The target is putative odorant-binding protein 56a from Aedini.

Target sequence: MTSIRLLGLIVFAGVLGQCASQISSDDAKKIDDYRKECVELSDVSVESAVKIHSGVEIEDPDWSTKRYVQCFFQKMQFMDENGVMLKDAVVEFFSRIQDESRAKAMVQNCDIQKENPLDTAYAVLVCYQRNKN

Starting nanobody, numbered sequentially rather than by an antibody scheme: QVQLVETGGGLVQPGGSLRLSCTASGFTFSQYYMYWVRQAPGKGLEWLSEITAVSGSTSYADSVKGRFTISRDNAKNTLYLQMNSLQPDDTAVYFCAKHEDPGVIGFFGRLYWGQGTQVTVSS

Here is the predicted structure of the unmutated complex.
Amino acid sequence: MTSIRLLGLIVFAGVLGQCASQISSDDAKKIDDYRKECVELSDVSVESAVKIHSGVEIEDPDWSTKRYVQCFFQKMQFMDENGVMLKDAVVEFFSRIQDESRAKAMVQNCDIQKENPLDTAYAVLVCYQRNKN
Amino acid sequence: QVQLVETGGGLVQPGGSLRLSCTASGFTFSQYYMYWVRQAPGKGLEWLSEITAVSGSTSYADSVKGRFTISRDNAKNTLYLQMNSLQPDDTAVYFCAKHEDPGVIGFFGRLYWGQGTQVTVSS
């Protein structure tokens, strides 16, 4: 039946309607383009890229999967060229779709740095997925 | 409140075609990425296709690329899957799915499923 996580949220219909209006058509197109570009640059399978964006668990992610996440984070300006998360930029983006205190909490709870940018990107992605309100 | 109602399933011979429809209500359809997935007997869910919200870009699993076509009509709140060259291995319950969140914030989203429609391919 209907998942409570989906749209048993009457609040969702009202709140997300407002939040969704803050993602412009231009921003949405850029993000679609970034996904396509990063699939090409990383050699990740299209299926794995869709799973990443659909919150589907990927067991034992390979290097192409991690390259995809790093690429996408860098295109979104969530990560710099040295593999450092740009936390203020992430908060700014996610504050447009949820309240700022929740965006700050997510970023703070996921302040992860690994030895290399690929592992950092993937660890942060997984953490963000787990800390979504 | 939110409803995804799949129709168009049925029995078809190998090599045949079917067109599935998914009528959506209770949310702003045009703002959401939409998906087709299926579940064959005794198997897990298999992702088949995604269509994005704004640009309408499409992507397909290798198992259906070239045979299946996803499309949407935002004015009618309807998602479609055109299935050609059907084979017995395509026998499954087919589900329409929407992303939990609008737009491309799919890093956080799970999929919300309809009730499904049965497609059976046999001679």
């Amino acid at each position: 039946m209907t998942s409570i996580r989906l749209l048993g949220l009457i609040v969702f219909a009202g709140v997300l309607g407002q939040c969704a209006s803050q993602i412009s058509s231009d921003d949405a197109k850029k993000i679609d383009d970034y996904r396509k570009e990063c699939v090409e640059l990383s050699d990740v399978s299209v299926e794995s890229a869709v799973k990443i964006h659909s919150g589907v668990e990927i067991e034992d992610p390979d290097w192409s999967t991690k390259r995809y996440v790093q690429c996408f984070f860098q295109k979104m300006q969530f990560m710099d060229e040295n593999g450092v998360m740009l936390k203020d930029a992430v908060v700014e983006f996610f504050s447009r779709i949820q309240d700022e205190s929740r965006a700050k909490a997510m970023v703070q709870n996921c302040d992860i740095q690994k030895e290399n940018p690929l592992d950092t990107a993937y660890a942060v992605l997984v953490c963000y997925q787990r800390n979504k309100n | 409140q939110v409803q995804l109602v799949e129709t168009g399933g049925g029995l078809v011979q190998p090599g045949g075609s079917l067109r599935l429809s998914c009528t959506a209500s209770g949310f702003t359809f045009s703002q959401y990425y939409m998906y087709w997935v299926r579940q064959a007997p005794g198997k897990g869910l298999e992702w088949l296709s995604e269509i994005t919200a704004v640009s309408g870009s499409t992507s397909y699993a290798d198992s259906v690329k070239g045979r299946f076509t996803i499309s949407r009509d935002n004015a009618k709140n309807t998602l479609y899957l055109q299935m050609n060259s059907l084979q017995p291995d395509d026998t499954a319950v087919y589900f329409c799915a929407k992303h939990e969140d609008p737009g491309v914030i799919g890093f956080f989203g799970r999929l919300y499923w309809g009730q499904g429609t049965q497609v059976t391919v046999s001679s």

All structures and binding effects described here are computed, not measured.

## Mutant 1: V54I and G109F

Against the starting sequence, V54I with G109F likely loses on binding. In the parent, V54 of CDR2 rests on target A28, and G109 of CDR3 shares a backbone hydrogen bond with target G55. The mutant cannot be placed reliably, so there are no new contacts to compare. A phenyl ring may obstruct the close approach that glycine allows, but either substitution could be responsible. Neither is kept.

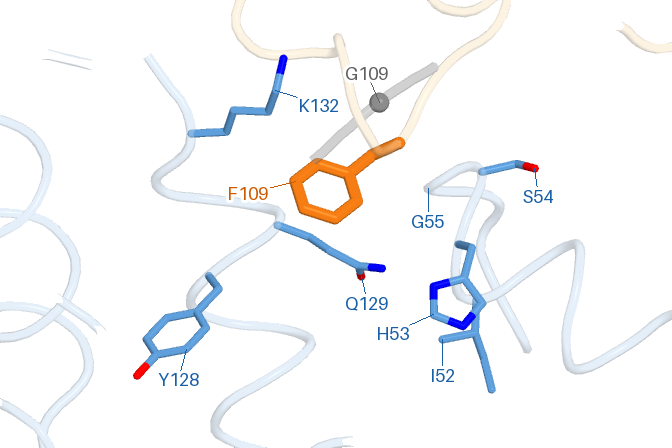
G109F laid onto the parent's pose, with the old residue in gray, the new side chain in orange and target residues, including H53, G55 and K132, in blue. Dashes in these pictures mark polar contacts in a single prediction; a bond that most other predictions lack is treated as absent in the text.

## Mutant 2: F107L

For the F107L variant, predicted binding stays about the same. The CDR3 phenylalanine lies against target H53 and F72; in a shifted pose, leucine keeps F72 and trades H53 for F78 and F94. This aromatic patch seems able to accommodate either hydrophobic side chain. With no clear gain, F107 stays.

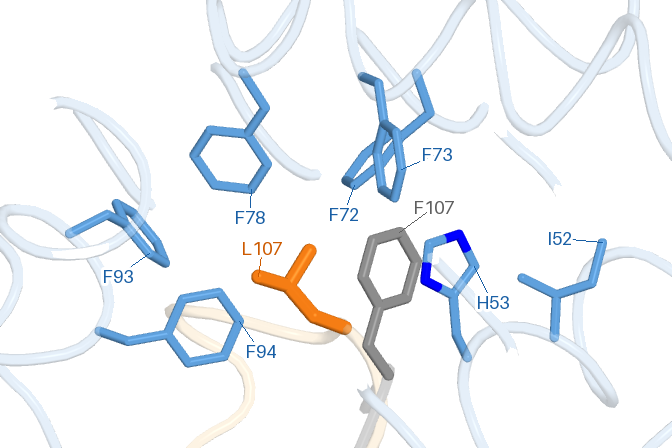
F107L with target H53, F72, F78 and F94.

## Mutant 3: D101F and V104G

For binding to the target, D101F with V104G is predicted to be beneficial. In CDR3, position 101 gives up a salt bridge to target K132 and lays its new ring against I97 and Q98. Binder V104 only grazes target I31 and R35, whereas glycine hydrogen-bonds to target H53 through its backbone.

The pose shifts as well. Binder Q31 gains target Q22 and I23, and binder Y35 gains target S54, while binder H99, E100 and I105 lose their links to target H53, K132 and I97, respectively. Nonpolar packing and a more pliable loop plausibly outweigh the lost salt bridges, though the credit cannot be divided. Both substitutions enter the parent sequence.

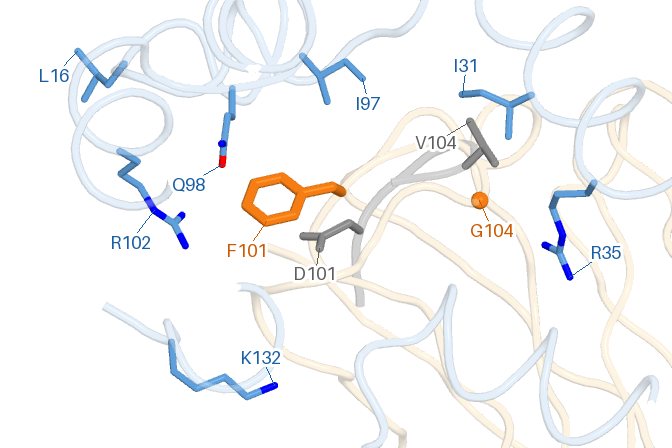
D101F and V104G with target I31, R35, I97, Q98 and K132.

## Mutant 4: I105L

Against the new parent sequence, I105L likely weakens binding. Binder I105, in CDR3, now sits among target I31, F72, F78, F93 and F94. Leucine retains only I31 and F93, and binder Y35 comes away from target V50. The two side chains are equal in size, so the position of the branch probably determines the fit. Isoleucine stays.

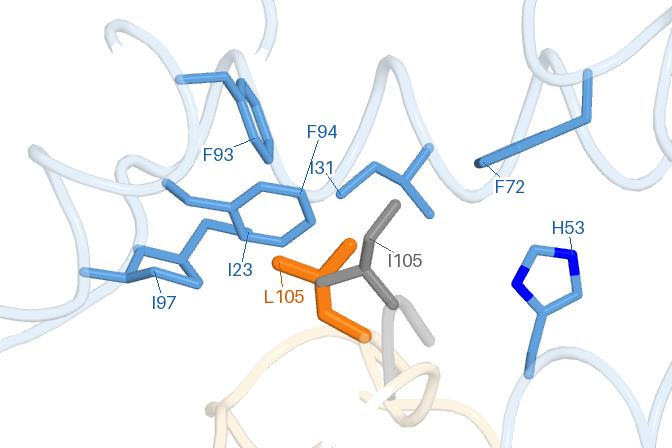
I105L with target I31, F72, F93 and F94.

## Mutant 5: E50I and V54Y

For the variant carrying E50I and V54Y, both in CDR2, predicted binding strength falls. Binder E50 forms a salt bridge with target R35 and touches target V50. Isoleucine meets target V50, S54 and V56 but cannot pair with the arginine. Binder V54 rests on target A28, while tyrosine finds no consistent partner.

In the shifted pose, binder Y33 also leaves target D32 for H53 and S54. Losing the charge pair is a reasonable explanation, but the tyrosine may contribute. Both substitutions are dropped.

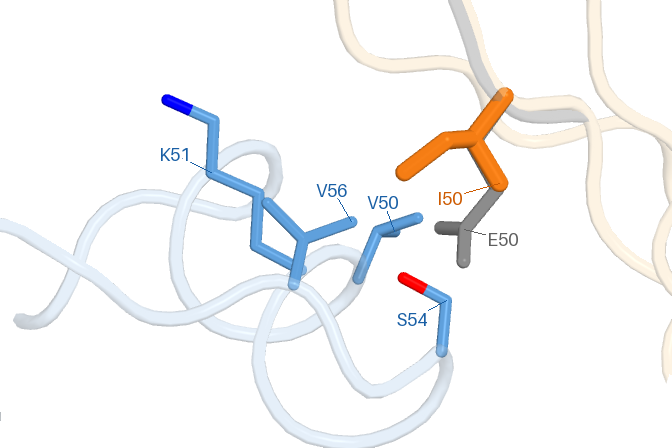
E50I with target V50, K51, S54 and V56, the parent laid onto the new pose.

## Mutant 6: Y33R and G109L

For binding, Y33R with G109L is predicted to be severely detrimental. Binder Y33, in CDR1, hydrogen-bonds to target D32 and leans on R35, while binder G109 now only brushes target R102 and N131. The mutant has no dependable pose. Arginine might be repelled by target R35, or the loop might need glycine's backbone freedom at 109. Both mutants that replace G109 fare poorly, but each carries a second substitution. The parent sequence stands.

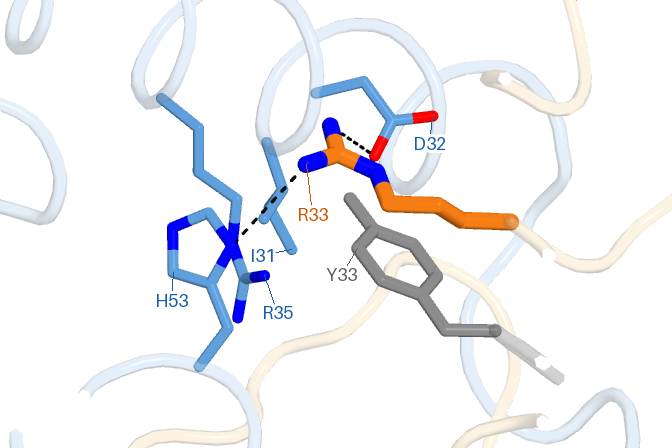
Y33R with target I31, D32, R35 and H53.

## Mutant 7: G106N and F107N

Against the parent sequence, G106N with F107N likely loses heavily on binding. Binder G106 makes backbone hydrogen bonds with target H53 and G55, and binder F107 is surrounded by target I52, H53, F72, F73, F94, L125 and Y128. No convincing pose emerges for the mutant. A polar amide should suit that largely nonpolar pocket poorly, and replacing the glycine may also distort the loop. Neither substitution is carried forward.

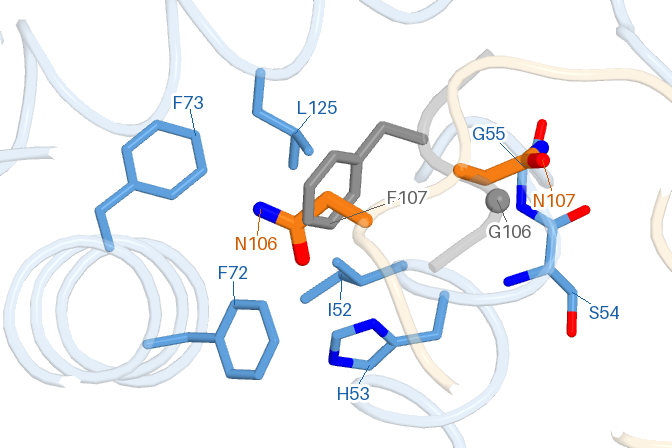
G106N and F107N with target I52, H53, G55, F72, F73 and L125.

## Mutant 8: Y33T

For the Y33T variant, the computed strength of binding persists. Threonine gives up tyrosine's hydrogen bond to target D32 and its packing against R35, with no lasting replacement. Those contacts apparently contribute little, which suggests that the loss with Y33R and G109L stems from the incoming arginine, the leucine or both. Y33 is retained.

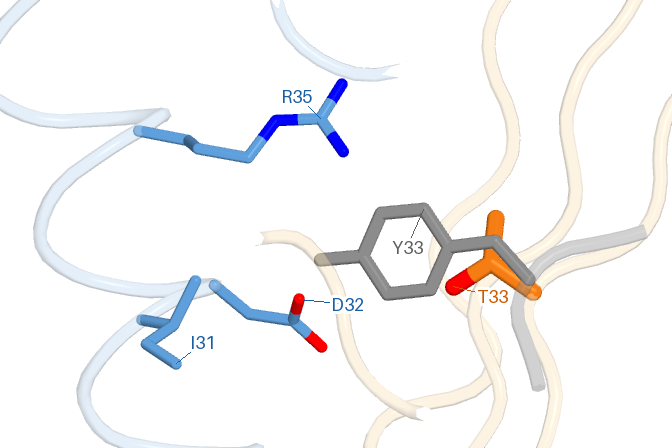
Y33T with target I31, D32 and R35.

## Mutant 9: G104L

G104L is expected to be highly detrimental to binding. Binder G104 offers a backbone hydrogen bond to target H53, and with leucine there the complex cannot be modelled with confidence. The starting design accommodates valine here in a different pose, but the present arrangement may leave little room for a side chain. Glycine stays.

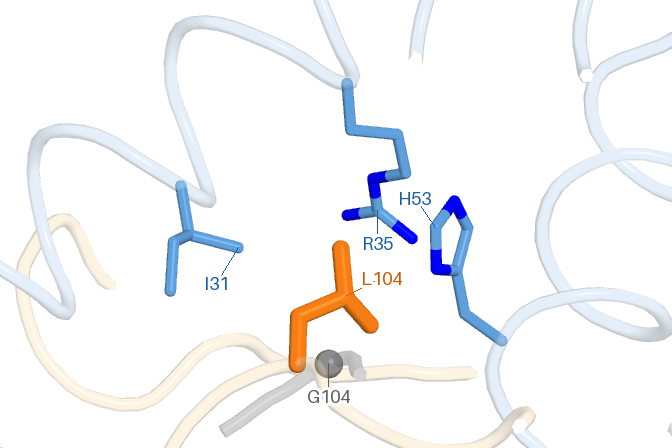
G104L with target I31, R35 and H53.

## Mutant 10: I105F

Compared with the parent sequence, I105F likely loses on binding. The ring keeps all of isoleucine's partners, target I31, F72, F78, F93 and F94, and adds M76, so the contacts alone do not explain the loss. Taken with I105L, it suggests a pocket that selects for shape, or a loop that benefits from a β-branched residue. I105 remains.

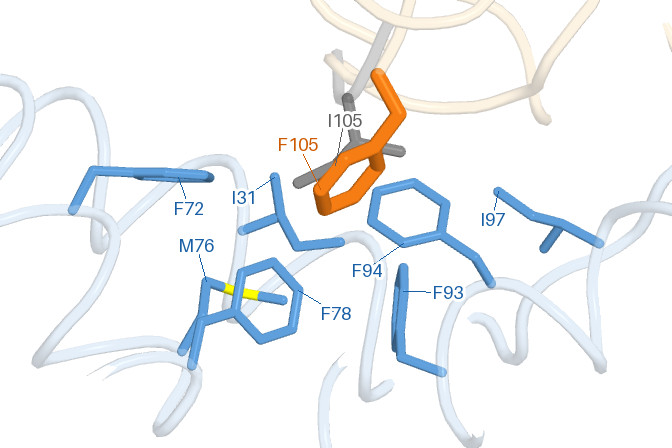
I105F with target I31, F72, M76, F78, F93 and F94.

## Mutant 11: F107Y

For the F107Y variant, predicted affinity is essentially unchanged. Tyrosine preserves most of the ring's packing, loses target F72 and adds a hydrogen bond to target H53. Its backbone bond moves from target Q129 to K132, while that of binder G104 moves from target H53 to R35. The gains and losses appear to cancel, and the parent sequence keeps F107.

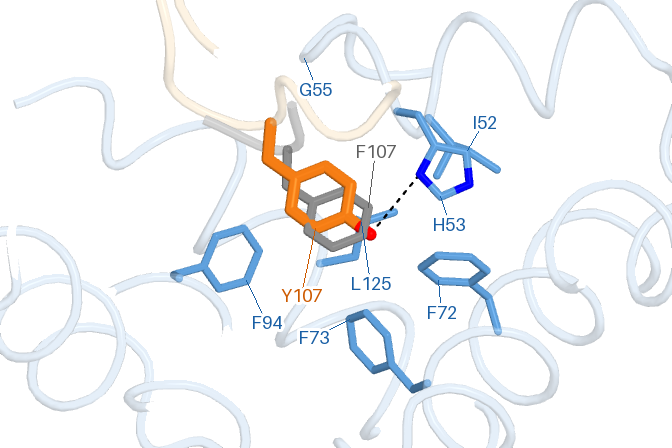
F107Y with target I52, H53, F72, F73, F94 and L125.

## Mutant 12: F108W

For binding to the target, F108W is modelled as beneficial. This CDR3 phenylalanine lies against target F94, Q98 and M106. Tryptophan keeps those partners, reaches target Y128 and hydrogen-bonds to Q98. A larger ring system with an NH donor plausibly suits this mix of nonpolar side chains and an amide. Elsewhere, binder G104 adds a backbone bond to target R35, and binder Y35 loses target S54. W108 joins the parent sequence.

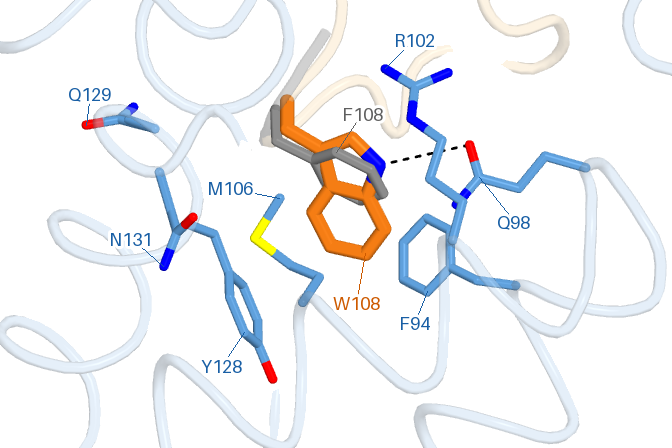
F108W with target F94, Q98, M106 and Y128.

## Mutant 13: G104L and Y112D

Against this parent sequence, G104L with Y112D likely binds far less well. Leucine presses on target I31 and R35 in place of glycine's backbone bonds to R35 and H53. Binder Y112, in CDR3, touches target I10, whereas aspartate has no stable contact. The pose shifts, separating binder H99, E100 and P102 from target S54, R102 and S21, respectively.

G104L alone is very costly in the previous parent and could account for this result, leaving the effect of Y112D unknown. Both are discarded.

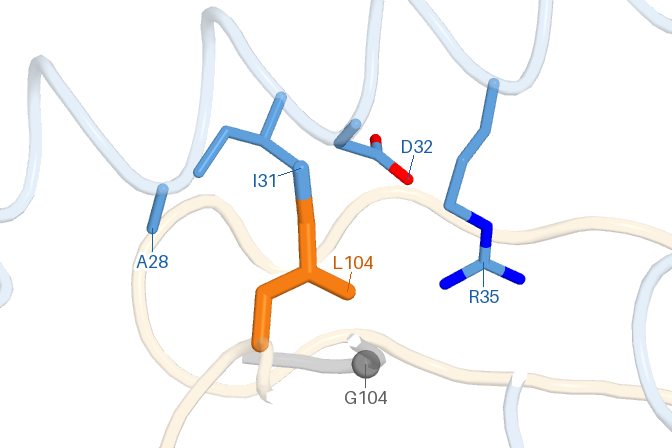
G104L with target A28, I31, D32 and R35.

## Mutant 14: Y35L

For the Y35L variant, predicted binding strength shrinks sharply. The CDR1 tyrosine sits against target V50, while the shorter leucine only skims V50 and S54. That is a small change in contacts for so large a penalty, so the ring may also brace the binder's own loops. Y35 stays.

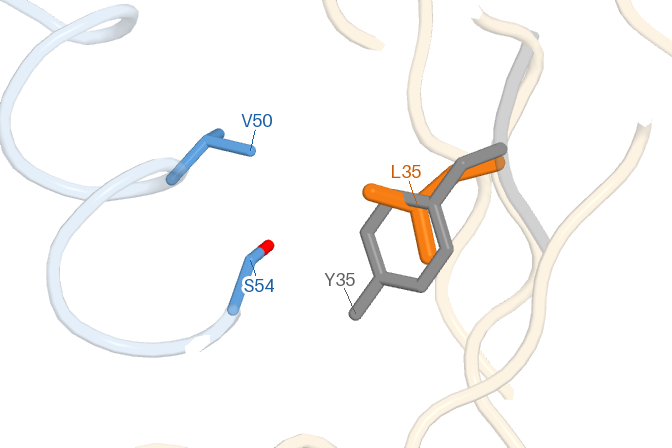
Y35L with target V50 and S54.

## Mutant 15: F27L

F27L is predicted to benefit binding. Neither residue at this CDR1 position makes a persistent target contact, so the effect is presumably indirect, perhaps through repacking within the nanobody.

The pose shifts, and the backbones of binder I105 and F107 now hydrogen-bond to target H53, while binder G106 releases target H53 and G55. Binder W108 gains target R102, and binder I105 loses target F78. These exchanges do not by themselves explain the gain. L27 is carried forward.

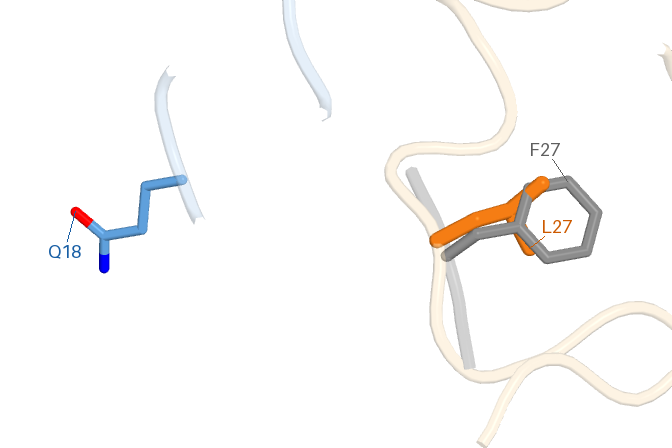
F27L with target Q18.

## Mutant 16: L111Y

Against the updated parent sequence, L111Y likely loses on binding. The CDR3 leucine rests on target S54, and tyrosine keeps that contact and adds a hydrogen bond. However, the pose moves: CDR2 gains contacts with target A28 and D32, while binder Y35 leaves target V50 and binder H99 leaves target S54. The larger ring may push the binder out of a better fit. L111 is kept.

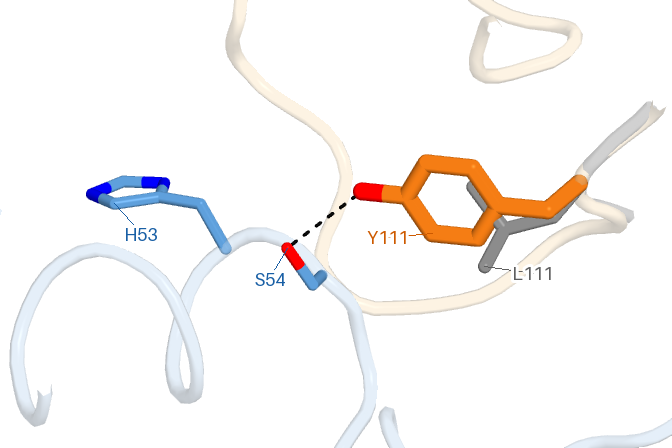
L111Y with target H53 and S54, the parent laid onto the new pose.

## The resulting design

The best design carries F27L, D101F, V104G and F108W. It is predicted to bind far better than the starting nanobody, with a confidently modelled interface.

Final sequence: QVQLVETGGGLVQPGGSLRLSCTASGLTFSQYYMYWVRQAPGKGLEWLSEITAVSGSTSYADSVKGRFTISRDNAKNTLYLQMNSLQPDDTAVYFCAKHEFPGGIGFWGRLYWGQGTQVTVSS

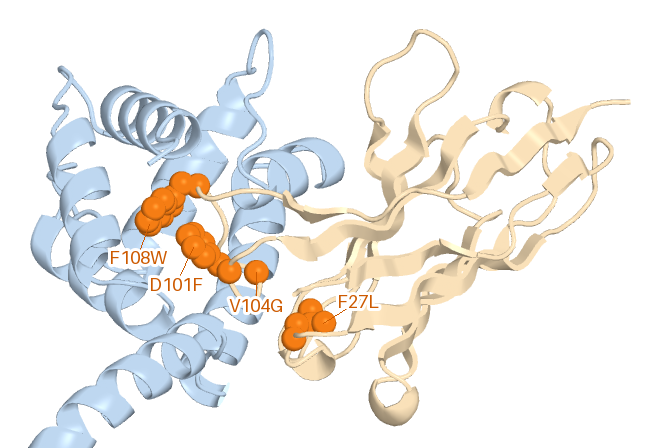
The whole final complex, with the target in pale blue, the binder in pale orange and the side chains that differ from the start as orange spheres.

## What this target wants

The predictions favor a hydrophobic CDR3 fitted against the target's aromatic cluster around F72, F93 and F94. On the binder, position 105 prefers isoleucine to leucine or phenylalanine. Position 107 suits phenylalanine, with tyrosine comparable, as is leucine in the starting background. Position 108 does better with tryptophan, which spans target F94, Q98, M106 and Y128. Binder F101 and G104 are favored as a pair, the ring lying on target I97 and Q98 and the glycine backbone bonding to target R35 and H53.

Outside CDR3, the predictions favor binder Y35 against target V50, leucine at binder position 27 and, less certainly, binder E50 paired with target R35. Binder position 33 tolerates threonine.

They argue against leucine at binder positions 35 and 104 and tyrosine at 111. On the evidence of double mutants only, they also discourage asparagine at 107 and replacing G106 or G109. Extra contacts alone are a poor guide here, since a side chain can gain a partner or a hydrogen bond while predicted binding falls.